Designing a nanobody against a folate-pathway pyrophosphokinase

How can a few loops satisfy a surface where acids, arginines and oily side chains lie close together? Burying a charge costs it the surrounding water, so a binder must offer polar partners while also fitting the nonpolar patches. This is the puzzle posed by 2-amino-4-hydroxy-6-hydroxymethyldihydropteridine pyrophosphokinase from Nevskiales.

Target sequence: MPLAYIGLGANLGQPAEQVLQAIAGLAACGQVLAQSPLYRTAPLGEPGQPDYCNAACLIDTALSPQQLMQGLLDLERAAGRVRDGRRWAARRLDLDLLHYQGISLDTPELQLPHPQIGRRNFVLVPLADVAPDLEIPGVGRVGDAARAIGRDGLRTW

Starting nanobody (VHH): QVQLVESGGGLVQPGGSLRLSCAASGSVWKIKEMGWYRQAPGEQRESVASMNDIGDTDYADSVKGRFTISRDNAKNTVALQMNSLKPEDTAVYYCHAIFKDLRERTDYWGQGTQVTVSS

Here is the predicted structure of the unmutated complex.
């Protein structure tokens, strides 16, 4: 069955618990083969936002990429939202499909590998924990790219 | 990328009603909120109504009780039912969506549709 690479993030309520519950919830999408440590990471660009908990998972799945995207969305919706403002209602959980073994997609609805994997250490560092030898076009070997991007604003939870 | 297409604007007398509709296409899986803003000539764009992906709504005080937002997540559409319209509601109305990917927010806007409330 194909391998899929999932990025996880949460920054509201109990973020580490939300990420751990989400990892457990991935059993609805496939078998979790590996998970990274939990990382505390700085928010992008907005003063006063709490730190994120970020992680990555490697799963073995029978779902198509589209079915897996829907499964991730269902898990996000089940986790709910924390109401702290009208227009920017922060979601308790963010799940991102980073890559799917053997599939390259470049459609308006879905791009795989995710085109921004190499641009954020809170994506790339946890991904390297579960898939250091993964080769991604434009990024190279994930382990090497994670070392190169560095760990600014990122530490173990 | 997300594209937003509005419809339903027009001219109506005070006390009348209009229904705006907005359809989203493209990378719609990551849309977290849809809604409506408006901008009258010489004024800043202001929020009118919004609905997130779990059905929570918010309204500007000036439209509460008169406007109702609804959303069809299966079709990625949002509608604004505008009742008891007043001349002060005259503006260009813009569909708005909040897209979030890898923790990064992007706001998408429609082209706008004119609503004119005049005798």
């Amino acid at each position: 069955m194909p391998l899929a690479y999932i990025g996880l993030g949460a920054n509201l309520g109990q973020p580490a618990e939300q990420v751990l519950q989400a990892i457990a919830g991935l059993a609805a999408c496939g078998q979790v083969l590996a998970q990274s440590p939990l990382y505390r990471t700085a928010p992008l660009g907005e003063p006063g936002q709490p730190d994120y908990c970020n992680a990555a998972c490697l799963i073995d799945t029978a779902l198509s990429p589209q079915q897996l995207m829907q499964g991730l969305l269902d898990l996000e919706r089940a986790a709910g939202r924390v109401r702290d403002g009208r227009r920017w209602a922060a979601r308790r959980l963010d799940l991102d499909l980073l890559h799917y073994q053997g599939i390259s997609l470049d459609t308006p609805e879905l791009q795989l590998p995710h085109p921004q994997i190499g641009r954020r250490n809170f994506v790339l560092v946890p991904l390297a924990d579960v898939a250091p030898d993964l080769e991604i076009p434009g990024v190279g070997r994930v382990g090497d790219a994670a070392r190169a991007i560095g760990r600014d604003g990122l530490r173990t939870w | 990328q997300v594209q937003l297409v509005e419809s339903g604007g027009g001219l109506v007398q005070p006390g009348g009603s209009l229904r705006l509709s907005c359809a989203a296409s493209g990378s719609v899986w990551k849309i977290k909120e849809m809604g409506w803003y408006r901008q009258a000539p010489g004024e800043q764009r202001e929020s009118v109504a919004s609905m997130n992906d779990i059905g929570d709504t918010d309204y500007a005080d000036s439209v509460k009780g008169r406007f109702t937002i609804s959303r069809d997540n299966a079709k990625n559409t949002v509608a604004l039912q505008m009742n008891s319209l007043k001349p002060e509601d005259t503006a260009v109305y813009y569909c708005h969506a909040i897209f979030k990917d890898l923790r990064e927010r992007t706001d998408y806007w429609g082209q706008g549709t004119q609503v004119t409330v005049s005798s």

Numbering runs sequentially along each chain and follows no antibody scheme. Every structure, gain, loss and tie here is estimated by computation, not measured.

At the start, the binder's CDR1 loop sets W29 against target M69 and L73, CDR2 meets several target arginines, and CDR3 reaches target Y52, D94, H114 and R120. All mutations are in the binder, and each mutant is compared with the parent, the best design so far.

Problem. What comes of E to R at position 33 in CDR1, with Y to D at position 59 in CDR2?

Solution. Predicted binding is about the same, so the parent stays. Binder E33 only grazes target A89, while R33 rests against target W88. Position 59 has no lasting contact in either form. The added packing brings the pair no net gain.

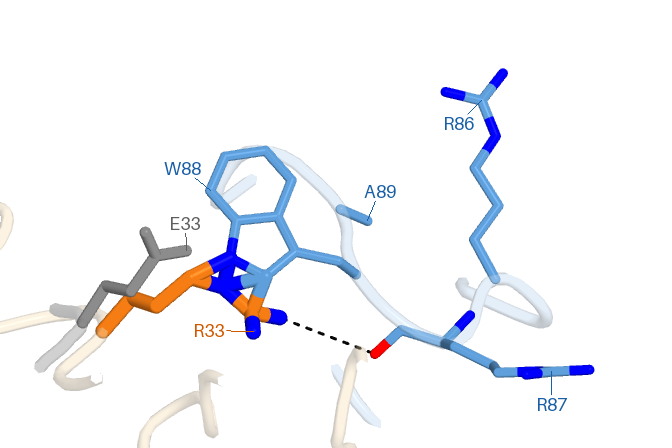
E to R at position 33, with the old side chain gray, the new one orange and target R86, R87, W88 and A89 blue. The close-ups each come from a single predicted structure, whose polar contacts are dashed; a bond that most other predictions lack is treated as absent in the text.

Problem. How does CDR3 take K to F at position 100 and R to F at position 103?

Solution. By the model, this mutant is about as likely to bind, and it is not kept. Position 100 trades a salt bridge with target D94 for contact with target R91. Position 103 gives up hydrogen bonds to target T41, A42 and N54 but packs more widely, including against target G9, Y52, F122 and V123. Nonpolar contact may offset the lost polar bonds.

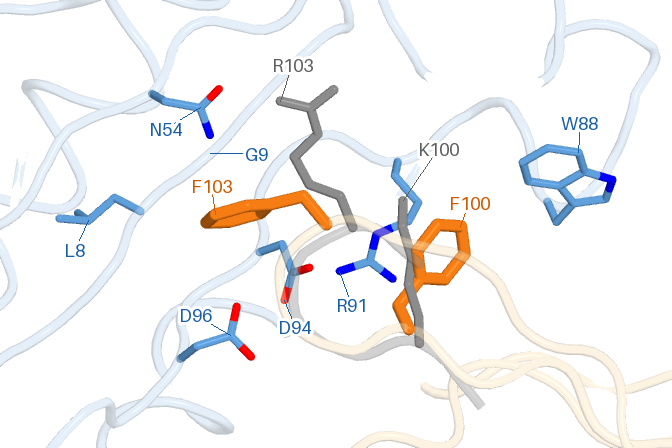
K to F at position 100 and R to F at position 103, with target G9, N54, R91 and D94.

Problem. What follows from K to W at position 32 in CDR1 and E to Y at position 104 in CDR3?

Solution. The mutant is predicted to bind far worse and is dropped. In the parent, K32 pairs with target E76 and E104 with target R120. Neutral rings cannot form those salt bridges, a plausible cause, but the mutant cannot be placed reliably enough to read its contacts.

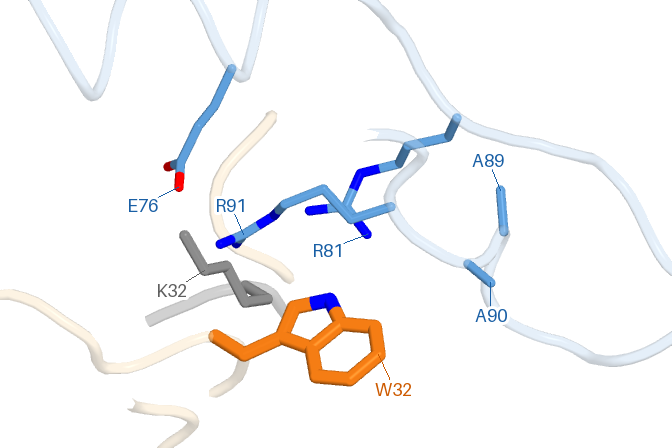
K to W at position 32, with target E76, R81 and R91.

Problem. Does M in place of I matter in CDR3, that is, I to M at position 98?

Solution. Predicted binding hardly moves, and the parent stands. Binder I98 leans on target W88, whereas M98 finds no steady partner. Binder N52 and D58 take up contact with that tryptophan, perhaps compensating.

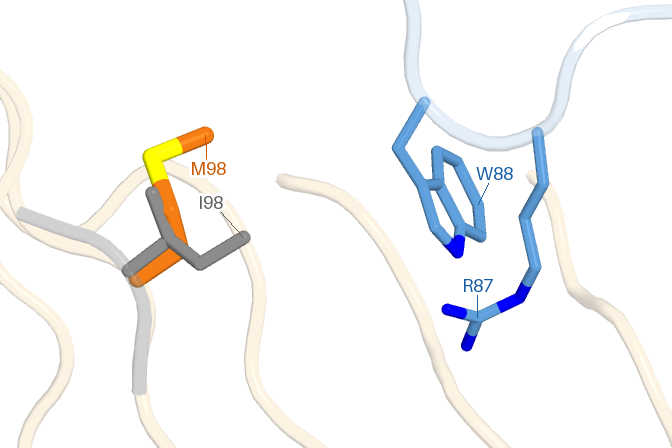
I to M at position 98, with target R87 and W88.

Problem. What does D to E at position 101 in CDR3 do?

Solution. This mutant is predicted to bind better and becomes the parent. Both acids touch and hydrogen-bond to target H114, and both lie near the like charge of target D96, so the local contacts do not explain the gain. The extra methylene may let the loop settle differently: binder E104 gains a salt bridge with target R119.

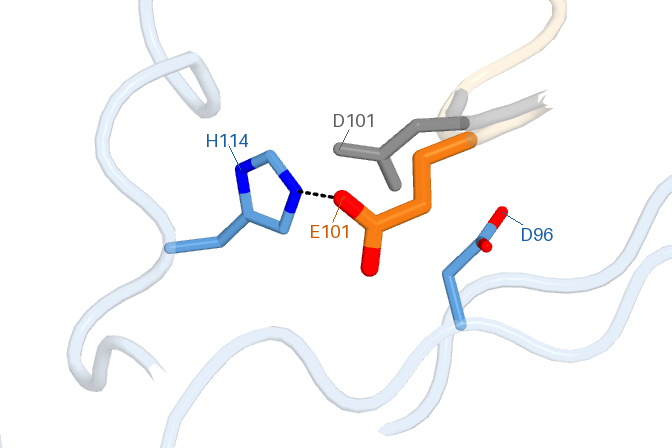
D to E at position 101, with target D96 and H114.

Problem. How does E to W at position 104 in CDR3 fare?

Solution. Binding becomes far less likely, by the model, so E104 stays. The glutamate forms salt bridges with target R119 and R120, while tryptophan merely lies against them. With no other mutation involved, this suggests that a ring cannot stand in for negative charge here.

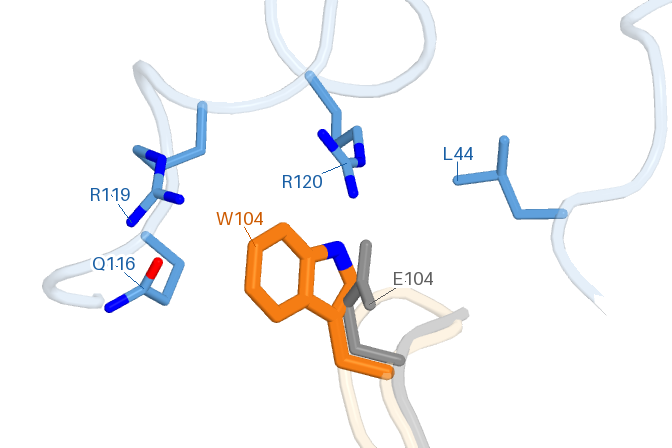
E to W at position 104, with target L44, R119 and R120.

Problem. What happens in CDR1 with W to S at position 29 and K to R at position 30?

Solution. Predicted binding is far worse, and neither mutation survives. Binder W29 covers target M69 and E109, while K30 pairs with target E76 and D96 and bonds to the backbone of target L95. Neither replacement holds a contact, and the binder shifts. Serine may be too small or arginine the wrong shape, but their effects cannot be separated.

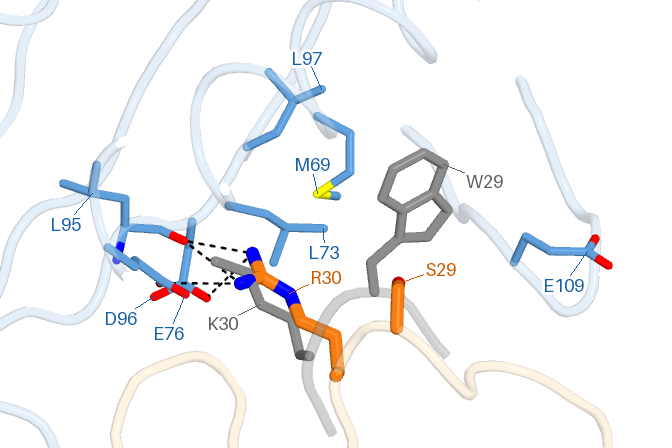
W to S at position 29 and K to R at position 30, with target M69, E76, L95, D96 and E109.

Problem. What about W to L at position 29 in CDR1 and R to N at position 103 in CDR3?

Solution. The model makes this mutant more likely to bind, and both mutations enter the parent. Binder L29 keeps the contacts with target M69 and E109 and adds target L73, a natural partner for an aliphatic side chain. Binder N103 loses arginine's bonds to target T41 and A42 but retains target N54, Y52 and F122, adding a backbone hydrogen bond with that tyrosine. Either smaller residue, or both, may fit more snugly.

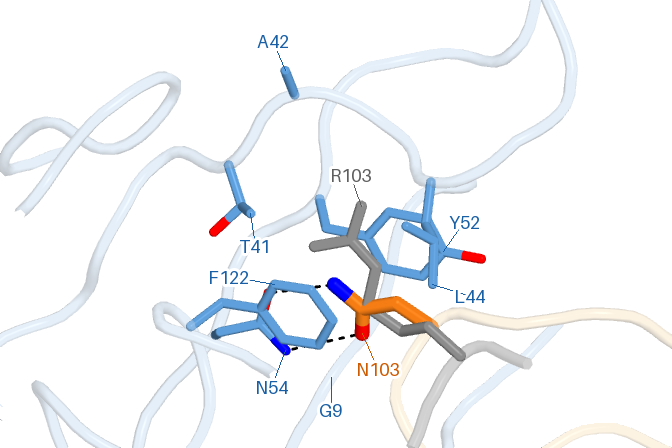
R to N at position 103, with target T41, Y52, N54 and F122.

Problem. Within CDR3, what is the effect of K to T at position 100 and N to R at position 103?

Solution. The pair is predicted to bind far worse and is discarded. Binder K100 bonds to target Y52 and pairs with target D94, whereas the short threonine scarcely reaches the target. R103 recovers its earlier bonds, and the binder shifts. Since earlier parents carried R103, suspicion falls on threonine, though both may contribute.

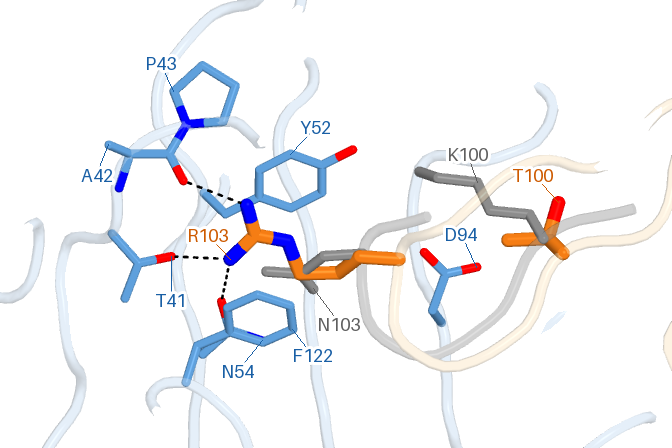
K to T at position 100 and N to R at position 103, with target T41, Y52, N54 and D94.

Problem. How do K to Y at position 100 and E to H at position 101, both in CDR3, compare with the parent?

Solution. They leave the design far less likely to bind, by the model, and are set aside. Binder Y100 meets target R91 instead of target Y52 and D94. H101 only brushes target H114, losing the glutamate's hydrogen bond. Removing neighboring polar anchors probably outweighs any relief of repulsion from target D96.

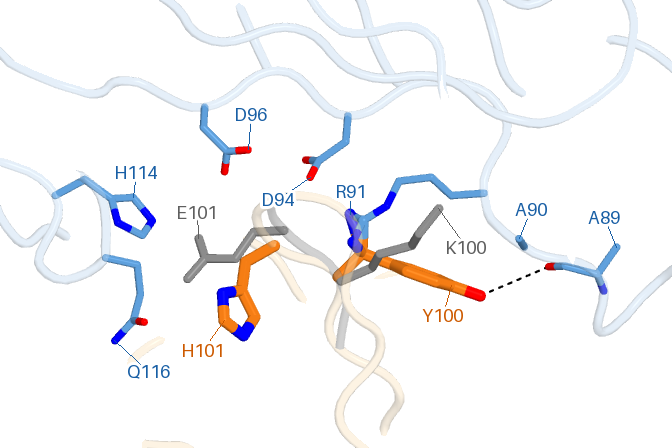
K to Y at position 100 and E to H at position 101, with target R91, D94, D96 and H114.

Problem. What results from K to R at position 32 in CDR1 and K to I at position 100 in CDR3?

Solution. The prediction is essentially a tie, which leaves the parent in place. Binder I100 rests on target R92 and loses lysine's bonds to target Y52 and D94. Position 32, however, switches from target E76 to target D94 and the L93 backbone. The arginine may be taking over the lost charge pairing.

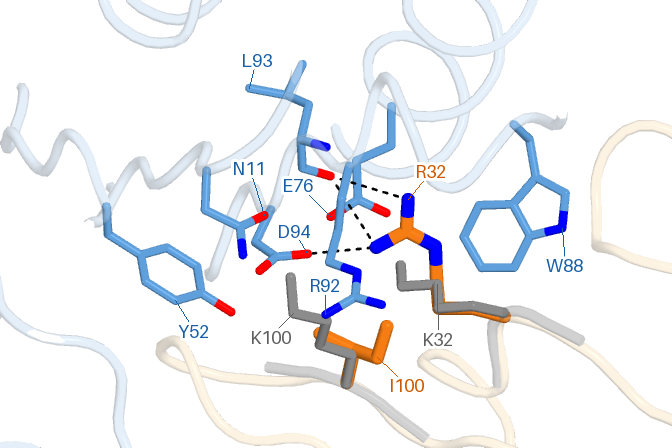
K to R at position 32 and K to I at position 100, with target E76, R92, L93 and D94.

Problem. What if K to R at position 32 comes with N to A at position 103 in CDR3?

Solution. This mutant is predicted to bind worse and is not kept. Binder R32 keeps target E76 and adds target D94, but sits near the positive target R92. A103 still touches target Y52 and F122 without asparagine's hydrogen bonds. Repulsion or missing bonds could explain the loss, which new salt bridges elsewhere do not prevent.

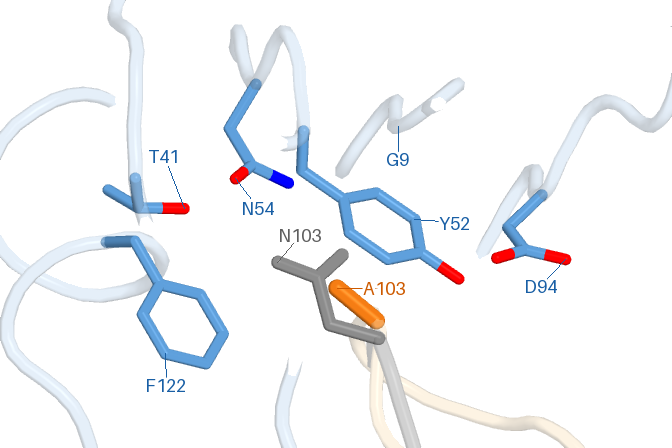
N to A at position 103, with target Y52, N54 and F122.

Problem. Where do G to K at position 26 in CDR1 and K to H at position 100 in CDR3 lead?

Solution. Predicted binding is worse, so the parent holds. Binder H100 replaces lysine's salt bridge with hydrogen bonding, engaging target Y52, R92 and D94. K26 presses on target P108, which glycine only skimmed, while binder S27 loses a bond to that proline's backbone and L29 loses target E109. The cost may lie in this disturbance of CDR1.

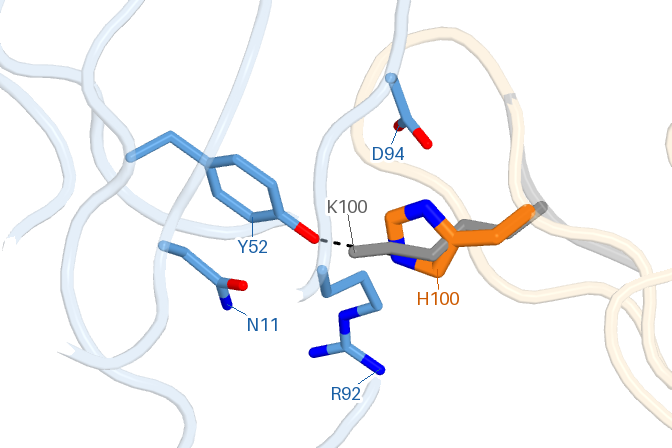
K to H at position 100, with target Y52, R92 and D94.

Problem. What does D to A at position 53 in CDR2 change?

Solution. By the model, the mutant is far less likely to bind, and D53 stays. The aspartate makes only glancing contact with target R77 and R92, yet with alanine the binder docks differently, bringing this position near target E109. Attraction to the arginines may help orient the binder, but such faint contacts do not explain so large a loss.

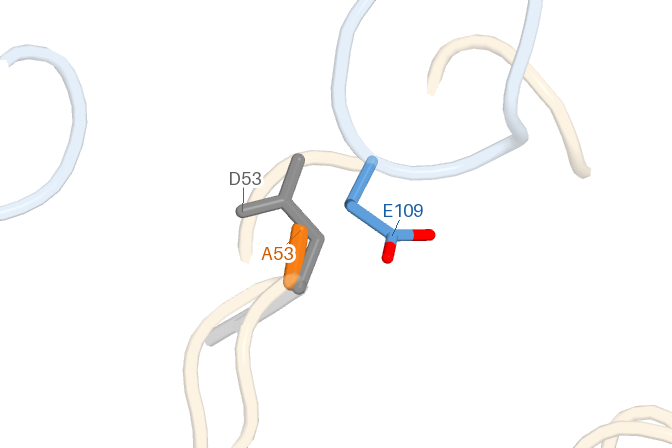
D to A at position 53, with target E109 and the old binder laid onto the new pose.

Problem. How does CDR3 respond to E to D at position 104?

Solution. The shorter acid is predicted to bind worse, so glutamate remains. Both touch target L44 and form a salt bridge with target R120, leaving the difference unexplained by contacts. Glutamate's reach may allow better geometry.

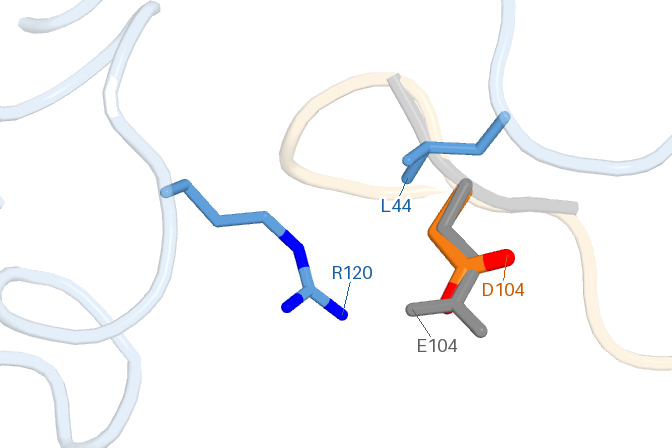
E to D at position 104, with target L44 and R120.

Problem. What comes of T to A at position 57 in CDR2 with K to H at position 100 in CDR3?

Solution. Predicted binding is better, making this the new parent. Position 57 has no steady contact before or after. Binder H100 keeps target Y52 and hydrogen-bonds to target D94 in place of the salt bridge, while N103 gains a backbone hydrogen bond with the same aspartate. Histidine plausibly helps, which would implicate K26 in the earlier loss, but neither mutation is tested alone.

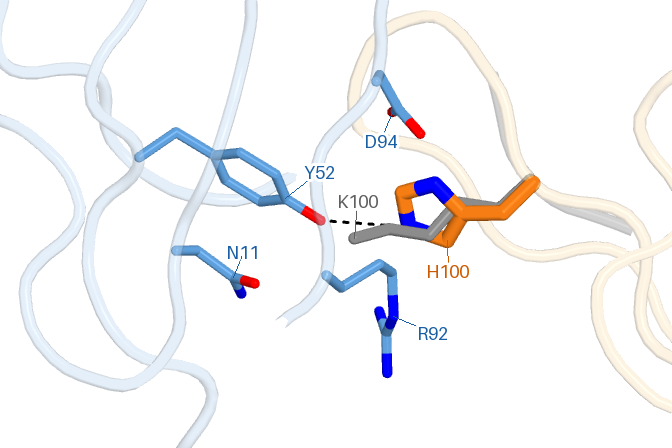
K to H at position 100, with target N11, Y52, R92 and D94.

Problem. What follows from H to I at position 100 and N to Q at position 103 in CDR3?

Solution. Binding is less likely, by the model, and the parent stays. Binder I100 hardly meets target D94 and lacks histidine's hydrogen bonds. Q103 keeps target N54, Y52 and F122 but loses the backbone bonds with target Y52 and D94. The thinner polar network probably accounts for the decline.

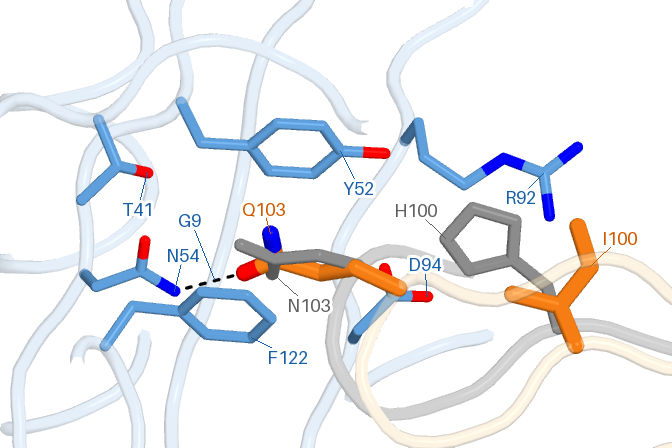
H to I at position 100 and N to Q at position 103, with target Y52, N54, D94 and F122.

Problem. How do L to Q at position 29 in CDR1 and H to V at position 100 in CDR3 fare?

Solution. This mutant is predicted to bind far worse and is dropped. Binder Q29 loses target E109 and puts a polar amide against the oily target M69 and L73, while S27 loses its backbone pairing with target P108. Valine cannot make histidine's bonds to target Y52 and D94. Both loops may share the penalty.

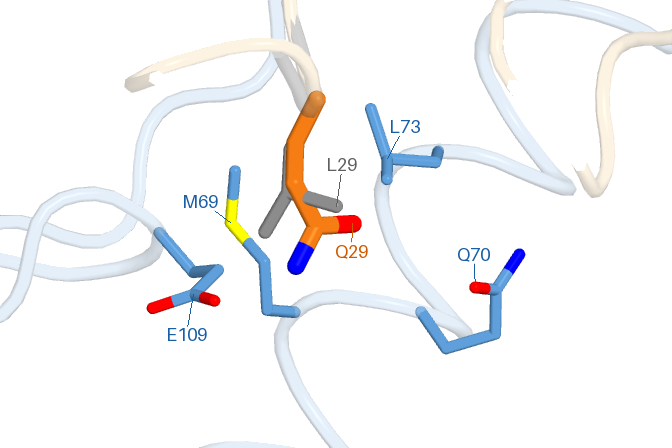
L to Q at position 29, with target M69, Q70, L73 and E109.

The best design overall is predicted to bind far better than the start. It carries W to L at position 29, T to A at position 57, K to H at position 100, D to E at position 101 and R to N at position 103.

Final sequence: QVQLVESGGGLVQPGGSLRLSCAASGSVLKIKEMGWYRQAPGEQRESVASMNDIGDADYADSVKGRFTISRDNAKNTVALQMNSLKPEDTAVYYCHAIFHELNERTDYWGQGTQVTVSS

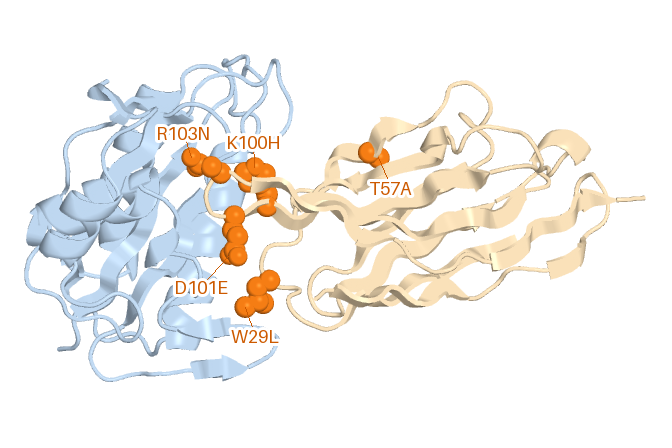
The final complex, with the target pale blue, the binder pale orange and side chains that differ from the start as orange spheres.

In CDR1, the predictions favor a hydrophobic residue such as leucine at position 29 against target M69 and L73, lysines at positions 30 and 32 facing the target's acids, and S27 bonded to the backbone of target P108. In CDR2 they favor keeping D53, despite its modest contacts.

In CDR3 they favor histidine at position 100 for hydrogen bonds to target Y52 and D94, L102 against target H114 and Q116, and compact asparagine at position 103 beside target Y52 and N54, although the evidence for positions 29, 100 and 103 comes from paired mutations. Single mutations favor glutamate over aspartate both at position 101, by target H114, and at position 104, by target R120. The changes to avoid, by the model, are aromatic rings at position 104, small or polar residues at position 29, and removal of polar anchors without new contacts to compensate.